# Antibody Fv design against plant Peroxin-7

This site on Peroxin-7, from green plants, poses a problem of mixed chemistry. Its loops and strands set acidic, basic and hydrophobic side chains close together, so a binder has to cover nonpolar surface while accommodating the charges around it. All structures and binding outcomes here come from computation rather than measurement.

Target sequence, possibly a single domain: MTIQAHAYEVLTADWCKYNDCLVATGSVDKSIKVWDLRRPDKEVLVLYGHGYAVRKVVFSPHAETILASCSYDMTVRLWDIAAPEDSQLRVWDHHTEFAVGLDFSSLSEGMLASTGWDEMTYFWNQRENAR

Starting Fv: VH: EVKLLESGGGLVQPGGSQKLSCAASGFSADLSRMSWVRQAPGKGLEWIGEIKPDSSSTNYTPSLKDKFIISRDNAKNTLYLQMSKVRSEDTALYYCARLTYQGLEYWGQGTTLTVSS VL: DIVMTQAAFSNPVTLGTSASISCRSSKSLLYNNGHNWLYWYLQKPGQSPQLLIYQASNRLSGVPDRFSSSGSGTDFTLRISRVEAEDVGVYYCAQRVTTTTTFGGGTKLEIK

Predicted complex (target, then binder):
């Protein structure tokens, strides 16, 4: 099976941890797309918000509709694909250069790690950053 | 197999309080947004509200905001609906439902609350 | 607030013919990327609601292809070709553009 996911370079893909038909892709076109592989002819959702290339997307291991992204816009963002008008839940701008690495902890609910060209690695909880 | 089972309905006096439960099986309820929806006799569906997987926020139909409290106990895989100051118009069949990226995909059979006049 | 409007009854149909059910939204459900955040549910007599269509045009797995949905923005139509007896029930449209979900009043499908 082949999907032309974006019209520009596609830098990242990730499977939903709880639905093996659900895949997210991120691109130089600044967008994130979500795909249902059972109906692959059109994406089910496009997420806009990043100001530059989306370097990595990752689905949460603890909530089936939550994903995170990092970008050359130096931000990390949290998204809920079940809430289209309110899909962008959070923006973190702690990096001062490209944000390029990103993952959720599989054992600590809501914990994120990000890396960037600013030589920094950040660890934080998605829930606690509201303080 | 995903299953949702509502309970805790029955007869309640006007002005009273009630707590409904929804037991989930076949999935971990803490992975999904969960919703409560009610249906008065002979009427349509009314969305009450929803709770995020980590309980970080709840959203309600604005007219129902101060009447209902949705909560969850992830250790028991159970969703709750707390009601206060019930009135006769709260007589309804109460459903819980699991939200996926496709919508309210899984529904329980509902539990009936009857508020005597 | 988004108000979803449906007629309470469809025109009665003969088994094997087509039916159409309309839904109107007080605000556009077309959200910033060409997607319409409109959902269709069926409640058969004595049963819980079941989801049929998501994002205005996508059938859930297991929903027969005689169900289709069209429309964009504020006006949507669910079509059922070759209506069967099992299609009897109340059809609800719903929106999920905002942080809340709003159901229409429901349209009862009647068979002659």
């Amino acid at each position: 099976m082949t999907i032309q996911a974006h019209a520009y370079e596609v830098l990242t893909a990730d499977w939903c941890k709880y639905n093996d038909c659900l895949v997210a892709t991120g691109s130089v076109d600044k967008s994130i797309k979500v795909w249902d592989l059972r109906r692959p002819d059109k994406e089910v959702l496009v997420l806009y918000g990043h100001g530059y290339a989306v370097r990595k997307v990752v689905f949460s291991p603890h909530a089936e509709t939550i994903l995170a992204s990092c970008s050359y816009d130096m931000t990390v963002r949290l998204w809920d694909i079940a809430a289209p008008e309110d899909s962008q839940l959070r923006v973190w701008d702690h990096h001062t250069e490209f944000a390029v690495g990103l993952d959720f902890s599989s054992l600590s609910e809501g914990m994120l790690a990000s890396t960037g060209w600013d030589e920094m690695t950040y660890f934080w909880n998605q829930r606690e950053n509201a303080r | 197999e995903v299953k949702l089972l509502e309970s805790g309905g029955g007869l309640v006096q006007p002005g009273g309080s009630q707590k409904l439960s929804c037991a989930a099986s076949g999935f971990s309820a803490d992975l999904s947004r969960m919703s409560w929806v009610r249906q008065a006799p002979g009427k349509g569906l009314e969305w009450i509200g929803e709770i995020k997987p980590d309980s970080s926020s709840t959203n309600y139909t604005p007219s129902l905001k101060d009447k209902f409290i949705i909560s969850r106990d992830n250790a028991k895989n159970t969703l709750y609906l707390q009601m206060s100051k019930v009135r006769s118009e709260d007589t309804a069949l109460y459903y819980c439902a699991r939200l996926t990226y496709q919508g309210l995909e899984y529904w329980g059979q509902g539990t009936t609350l009857t508020v005597s006049s | 607030d988004i108000v979803m409007t449906q007629a309470a009854f469809s025109n009665p149909v003969t088994l094997g013919t087509s039916a159409s059910i309309s839904c109107r939204s007080s605000k556009s459900l077309l959200y910033n990327n060409g997607h319409n955040w409109l959902y269709w549910y069926l409640q058969k007599p004595g049963q819980s609601p079941q989801l049929l269509i998501y994002q205005a045009s996508n059938r859930l797995s297991g929903v027969p292809d005689r169900f289709s949905s069209s429309g964009s923005g504020t006006d949507f139509t669910l079509r059922i070709s070759r209506v069967e007896a099992e299609d009897v029930g109340v059809y609800y449209c719903a929106q999920r553009v905002t942080t809340t979900t709003t159901f229409g009043g429901g349209t009862k499908l009647e068979i002659k």

Numbering runs sequentially along each chain and follows no antibody scheme. Binder residues belong to VH or VL. Each round is compared with the template, the best design up to that point.

## 1. VH R98S and VL T99D

Note: VH R98S with VL T99D is expected to weaken the complex greatly. In the template, VH R98 in CDR-H3 forms a salt bridge with target E64, and VL T99 in CDR-L3 packs against target D86. The variant cannot be placed reliably on the target. Serine gives up the ion pair and aspartate would put one acid beside another, so either could be responsible. Neither is kept.

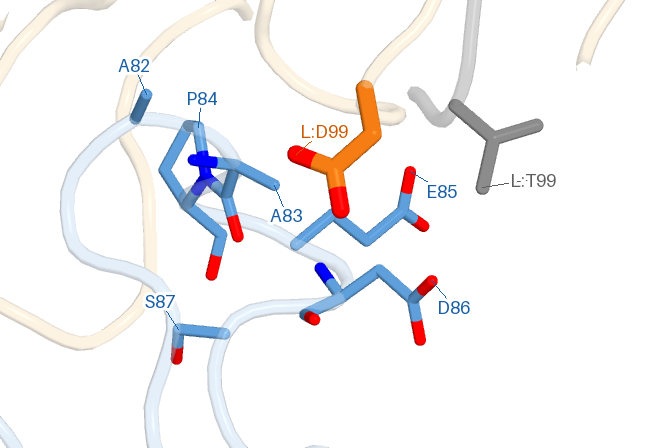
VL T99D, laid onto the template's pose near target P84, E85 and D86, with the old side chain gray, the new one orange and target residues blue. Throughout, dashed lines are the polar contacts of just the one model drawn; the text follows the consensus of the predictions, so the two can differ.

## 2. VH Y101V

For VH Y101V, the predicted effect on binding is strongly unfavorable. This CDR-H3 tyrosine rests against target L22, V44 and I81 and hydrogen-bonds to target D36 and R38. With valine, no dependable pose emerges. Valine is still hydrophobic, but it probably lacks the reach to fill this spot, and its side chain cannot hydrogen-bond. The tyrosine stays.

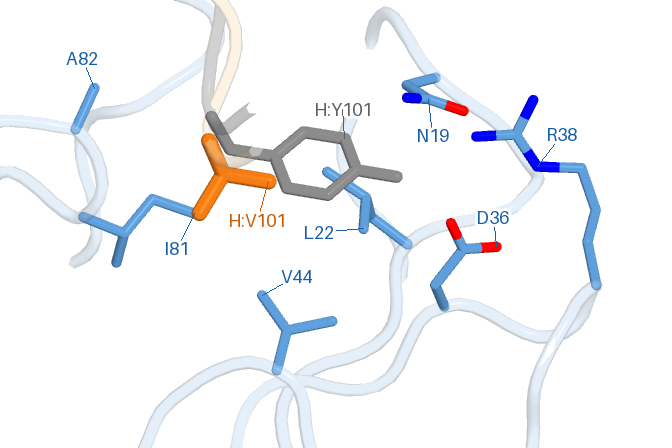
VH Y101V among target L22, D36, R38, V44 and I81.

## 3. VH T100V/Y101K

In this model, VH T100V/Y101K appears to leave the binder much worse at binding the target. VH T100 only grazes target E64, T65 and A82, whereas its CDR-H3 neighbor Y101 is closely engaged. The variant's position on the target is uncertain. Lysine could in principle pair with target D36, but it is a poor stand-in for a ring on a hydrophobic patch and would bring positive charge near target R38. Losing the tyrosine may be explanation enough, though valine's share is unknown. The template is unchanged.

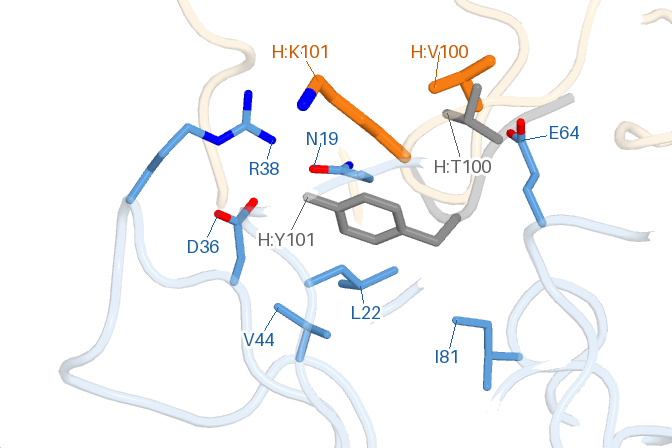
VH T100V/Y101K, laid onto the template's pose near target L22, D36, R38 and E64.

## 4. VL N33D

Note: VL N33D is expected to strengthen the complex greatly. The CDR-L1 asparagine packs against target V46 and Y48, while the aspartate keeps only V46, so local contacts do not explain the gain.

The wider changes are in CDR-H1. VH D30 gains a salt bridge with target R127, and VH R33 now packs against target A83 and hydrogen-bonds to the backbone of target D86. Meanwhile VH L31 leaves target Y18, and both VH L31 and S32 lose their hydrogen bonds to target E64. The benefit may come from the Fv settling differently on the target. This variant becomes the template.

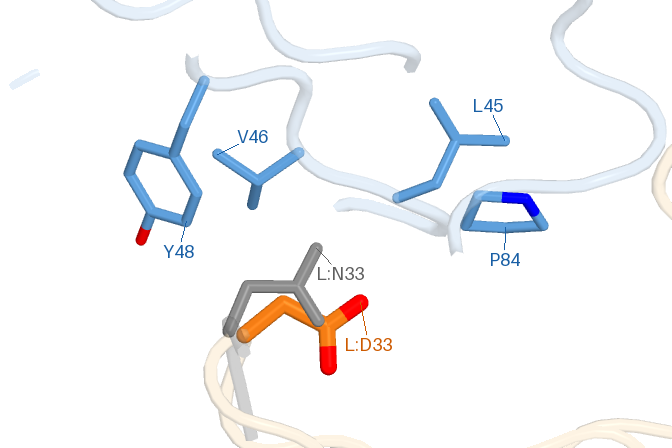
VL N33D beside target L45, V46, Y48 and P84.

## 5. VH D30W/T100M and VL N32I

VH D30W/T100M with VL N32I is predicted to be highly unfavorable for binding. In CDR-H1, tryptophan replaces the salt bridge from VH D30 to target R127 with packing against target E109, G110, Q126 and R127, plus a hydrogen bond to E109. VH M100 packs against target E64 and T65, where threonine made little contact. VL I32 loses the asparagine's faint touch on target Y48, and VH P53 comes away from target I66.

Hydrophobic bulk on this largely polar surface may be a poor trade for an ion pair, although the three effects cannot be separated. None carries forward.

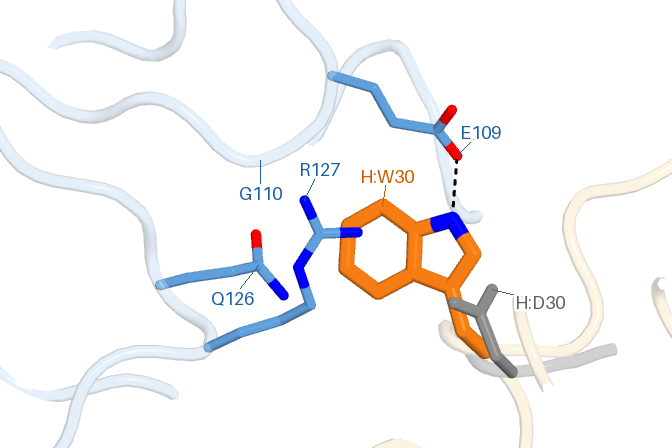
VH D30W with target E109, G110, Q126 and R127.

## 6. VH T100Y/Y101K and VL Y54F

In this model, VH T100Y/Y101K with VL Y54F appears to bind far less well. VH T100 and the framework residue VL Y54 are marginal contacts in the template, the latter near target D36, R39 and V44. No trustworthy pose is found for the variant. Lysine again displaces the ring that sits on target L22, V44 and I81, and a tyrosine one position earlier does not rescue this combination. The template stands.

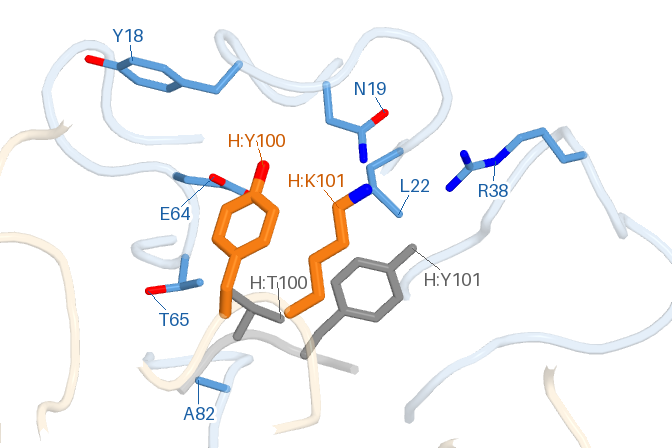
VH T100Y/Y101K, laid onto the template's pose near target L22, R38, E64 and T65.

## 7. VH L31R/D54P

Note: VH L31R/D54P is expected to weaken the complex. VH L31 packs against target H62, A63 and E109. Arginine keeps the first two and adds hydrogen bonds to target Y18 and the backbones of H62 and E64.

In CDR-H2, VH D54 has a salt bridge with target R127 and a hydrogen bond to target Q126. Proline gives these up, packing against target L78 and Q126 with a backbone hydrogen bond to R127, while neighboring VH P53 loses target L89. Proline may return too little for what it removes, but arginine's effect is not isolated. Both are dropped.

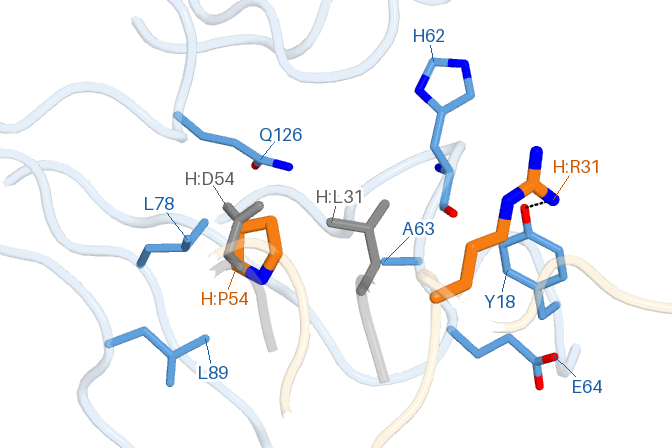
VH L31R/D54P near target Y18, H62, A63, E64, L78 and Q126.

## 8. VL N32F/Y54Q/S61Q

The modelled effect of VL N32F/Y54Q/S61Q on binding is strongly unfavorable. All three positions are peripheral before and after: VL 32 brushes target Y48, VL 61 brushes target R38, and VL 54 keeps a faint contact with target V44 while losing D36 and R39.

Farther away, the CDR-H1 changes of round 4 reverse. VH D30 loses target R127, VH R33 loses target A83 and the D86 backbone, and VH L31 and S32 return to target E64. This suggests that edge residues can influence how the whole Fv sits. The template is retained.

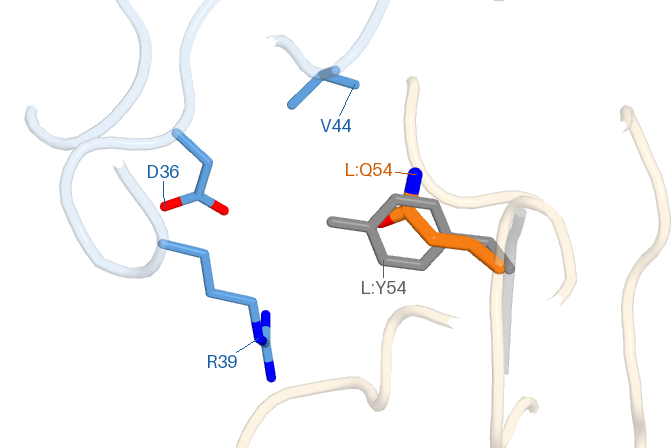
VL Y54Q near target D36, R39 and V44.

## 9. VH T100W/Y101F and VL T98L

In this model, VH T100W/Y101F with VL T98L appears to leave the binder much poorer at binding. The variant has no reliable placement. Phenylalanine preserves the ring of VH Y101 but lacks the hydroxyl for a hydrogen bond to target D36. Tryptophan adds considerable bulk near target T65 and A82, and leucine replaces a CDR-L3 threonine that just reaches target E85. The hydroxyl may matter, but crowding could equally explain the result. Nothing is kept.

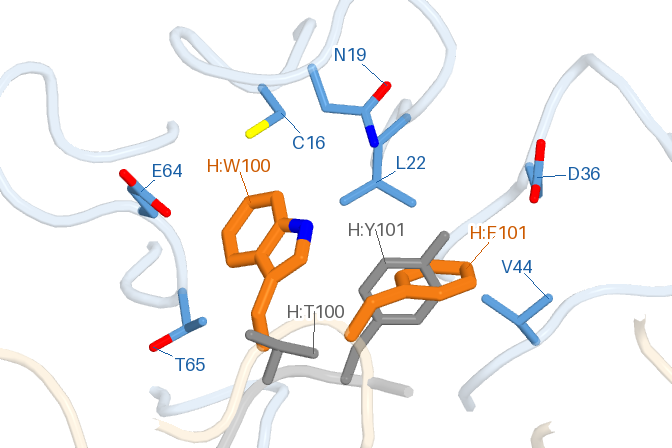
VH T100W/Y101F near target L22, D36, V44, E64 and T65.

## 10. VH L99E

Note: VH L99E is expected to loosen the complex. Leucine and glutamate both pack against target A82 from CDR-H3, and the variant even gains contacts from VH K52 and N59 to target D86. A likely cost is partly burying a carboxylate against alanine, which offers no compensating charge. The leucine stays.

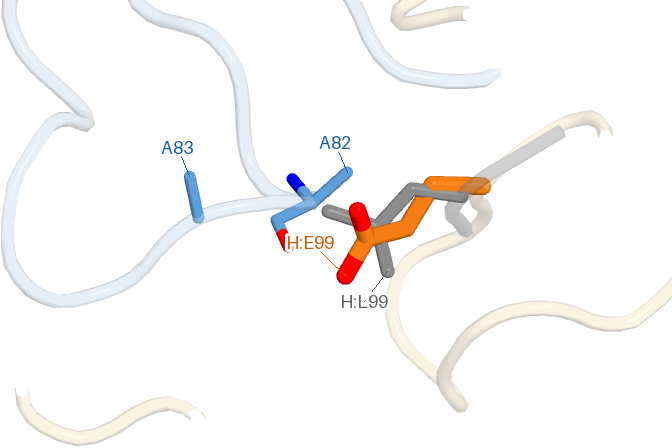
VH L99E beside target A82 and A83.

## 11. VH L31D/D54F

For VH L31D/D54F, the predicted effect on binding is favorable. Phenylalanine gives up the salt bridge to target R127, but packs against target I66, L78 and Q126 and keeps the backbone hydrogen bond to target R90. VH D31 retains packing only on target A63 and lies near the like charge of target E109. VH N59 gains a hydrogen bond to target D86.

The ring is the more plausible source of the gain, since it reaches target I66, which neither aspartate nor proline packs against from this position. That remains an inference, and both substitutions enter the template.

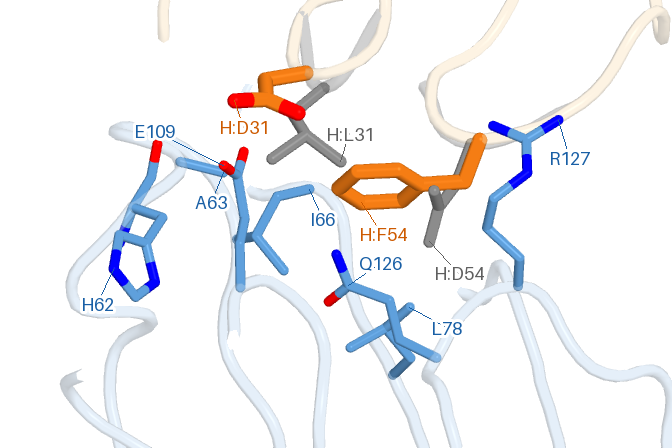
VH L31D/D54F with target A63, I66, L78, E109, Q126 and R127.

## 12. VH S55L and VL Y31N

In this model, VH S55L with VL Y31N appears to leave the binder no better or worse at binding. In CDR-H2, leucine packs against target R90, which serine only skims, but VH F54 loses its backbone hydrogen bond to that residue. In CDR-L1, asparagine hydrogen-bonds to target E85 where tyrosine packed against it, and VL R96 loses its salt bridge with E85. Gains and losses may cancel. The template stays.

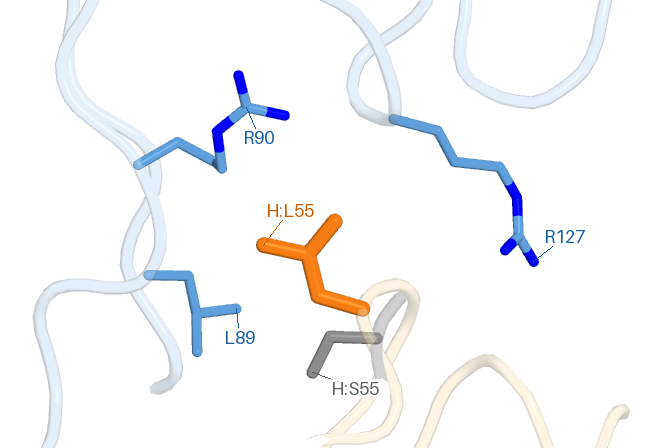
VH S55L near target L89, R90 and R127.

## 13. VH S55L and VL N32D

Note: VH S55L with VL N32D is expected to leave the complex essentially unchanged. Leucine again packs against target R90 as the VH F54 hydrogen bond to it disappears, which suggests a recurring trade. VL D32 loses the asparagine's slight contact with target Y48, and VL H35 loses a hydrogen bond to target E43. Neither substitution is adopted.

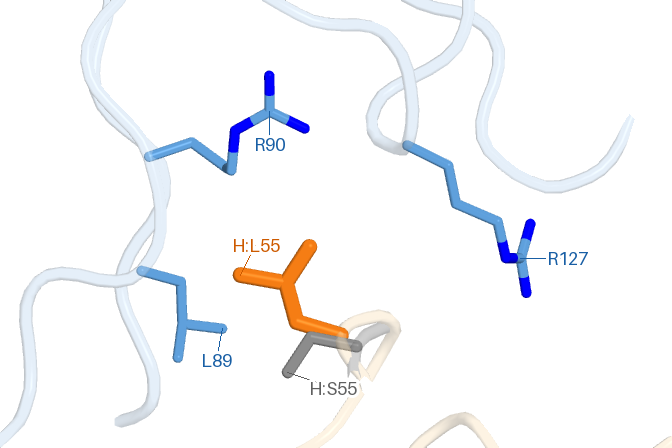
VH S55L with target L89, R90 and R127.

## 14. VH A29V and VL D33N

VH A29V with VL D33N has no appreciable predicted effect on binding. VH 29, in CDR-H1, makes no lasting target contact with either side chain. VL 33 packs against target V46 either way, although VL H35 and Q55 lose packing on target V44, and H35 loses a hydrogen bond to target E43.

Undoing round 4 thus costs little here. The aspartate's advantage may depend on the rest of the design, or valine may offset its loss. The template keeps VH A29 and VL D33.

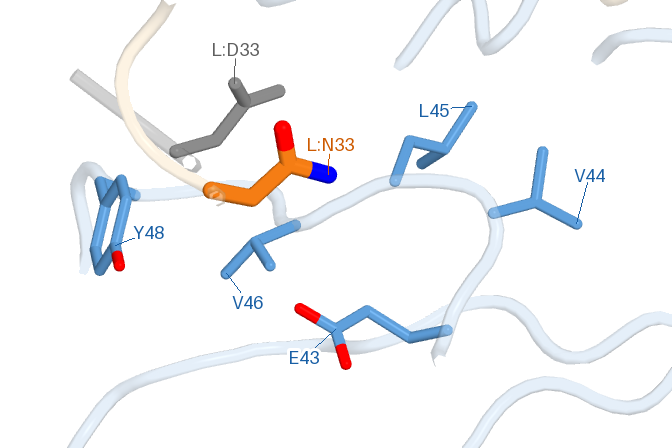
VL D33N near target E43, V44, V46 and Y48.

## 15. VL Y31H/H35N/W37Y

In this model, VL Y31H/H35N/W37Y appears to leave the binder better at binding the target. All three lie in CDR-L1. VL H31 hydrogen-bonds to target E85 in place of tyrosine's packing. VL N35 keeps the hydrogen bond to the backbone of target E43 but sheds histidine's other contacts with target K42, E43 and V44. VL Y37 holds target P84 and releases L45.

VL D33 also gains a hydrogen bond to the backbone of target V46, while VL R96 loses its salt bridge with target E85. Smaller side chains may let the loop fit the target's backbone more closely, though no single substitution can be credited. All three are kept.

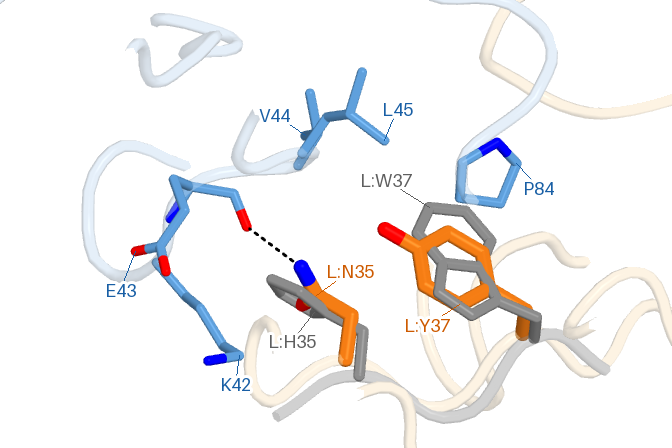
VL H35N/W37Y with target K42, E43, V44, L45 and P84.

## The resulting design and what the target favors

The best design is that of round 15, carrying VH L31D/D54F and VL Y31H/N33D/H35N/W37Y. It is predicted to bind far better than the starting Fv, with a confidently modelled interface.

Final Fv: VH: EVKLLESGGGLVQPGGSQKLSCAASGFSADDSRMSWVRQAPGKGLEWIGEIKPFSSSTNYTPSLKDKFIISRDNAKNTLYLQMSKVRSEDTALYYCARLTYQGLEYWGQGTTLTVSS VL: DIVMTQAAFSNPVTLGTSASISCRSSKSLLHNDGNNYLYWYLQKPGQSPQLLIYQASNRLSGVPDRFSSSGSGTDFTLRISRVEAEDVGVYYCAQRVTTTTTFGGGTKLEIK

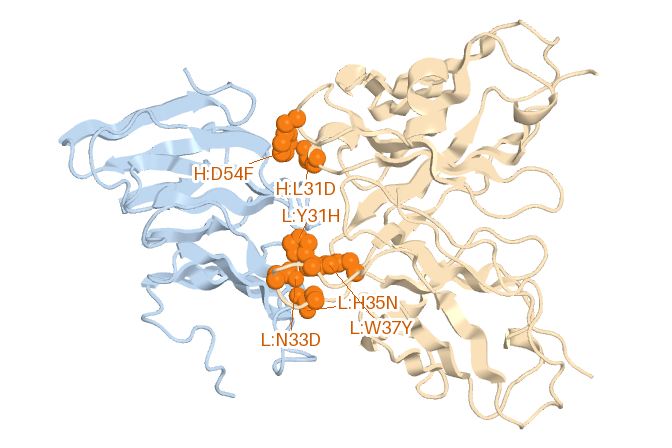
The final complex, with the target pale blue, the binder pale orange and side chains that differ from the start as orange spheres.

The predictions favor two aromatic anchors. VH Y101 covers target L22, V44 and I81 while hydrogen-bonding to target D36 and R38, and every variant replacing it fares much worse. VH F54 covers target I66 and L78, though its benefit is seen only alongside VH D31. At VH 99, nonpolar leucine is preferred to glutamate against target A82.

Complementary charges surround these anchors in the model: VH R98 pairs with target E64, VH R33 with target D80 and D86, VH K52 with target D86, and VH D30 with target R127. None of these is tested alone. In CDR-L1, the predictions favor modestly sized polar side chains that hydrogen-bond to target E85 and the backbone of E43 and V46, with a tyrosine against target P84.

They argue against replacing VH Y101 or placing an acid at VH 99. Less certainly, because the evidence comes from combined substitutions, they disfavor removing the VH R98 or D30 salt bridges and adding hydrophobic bulk at VH 100 or VL 32.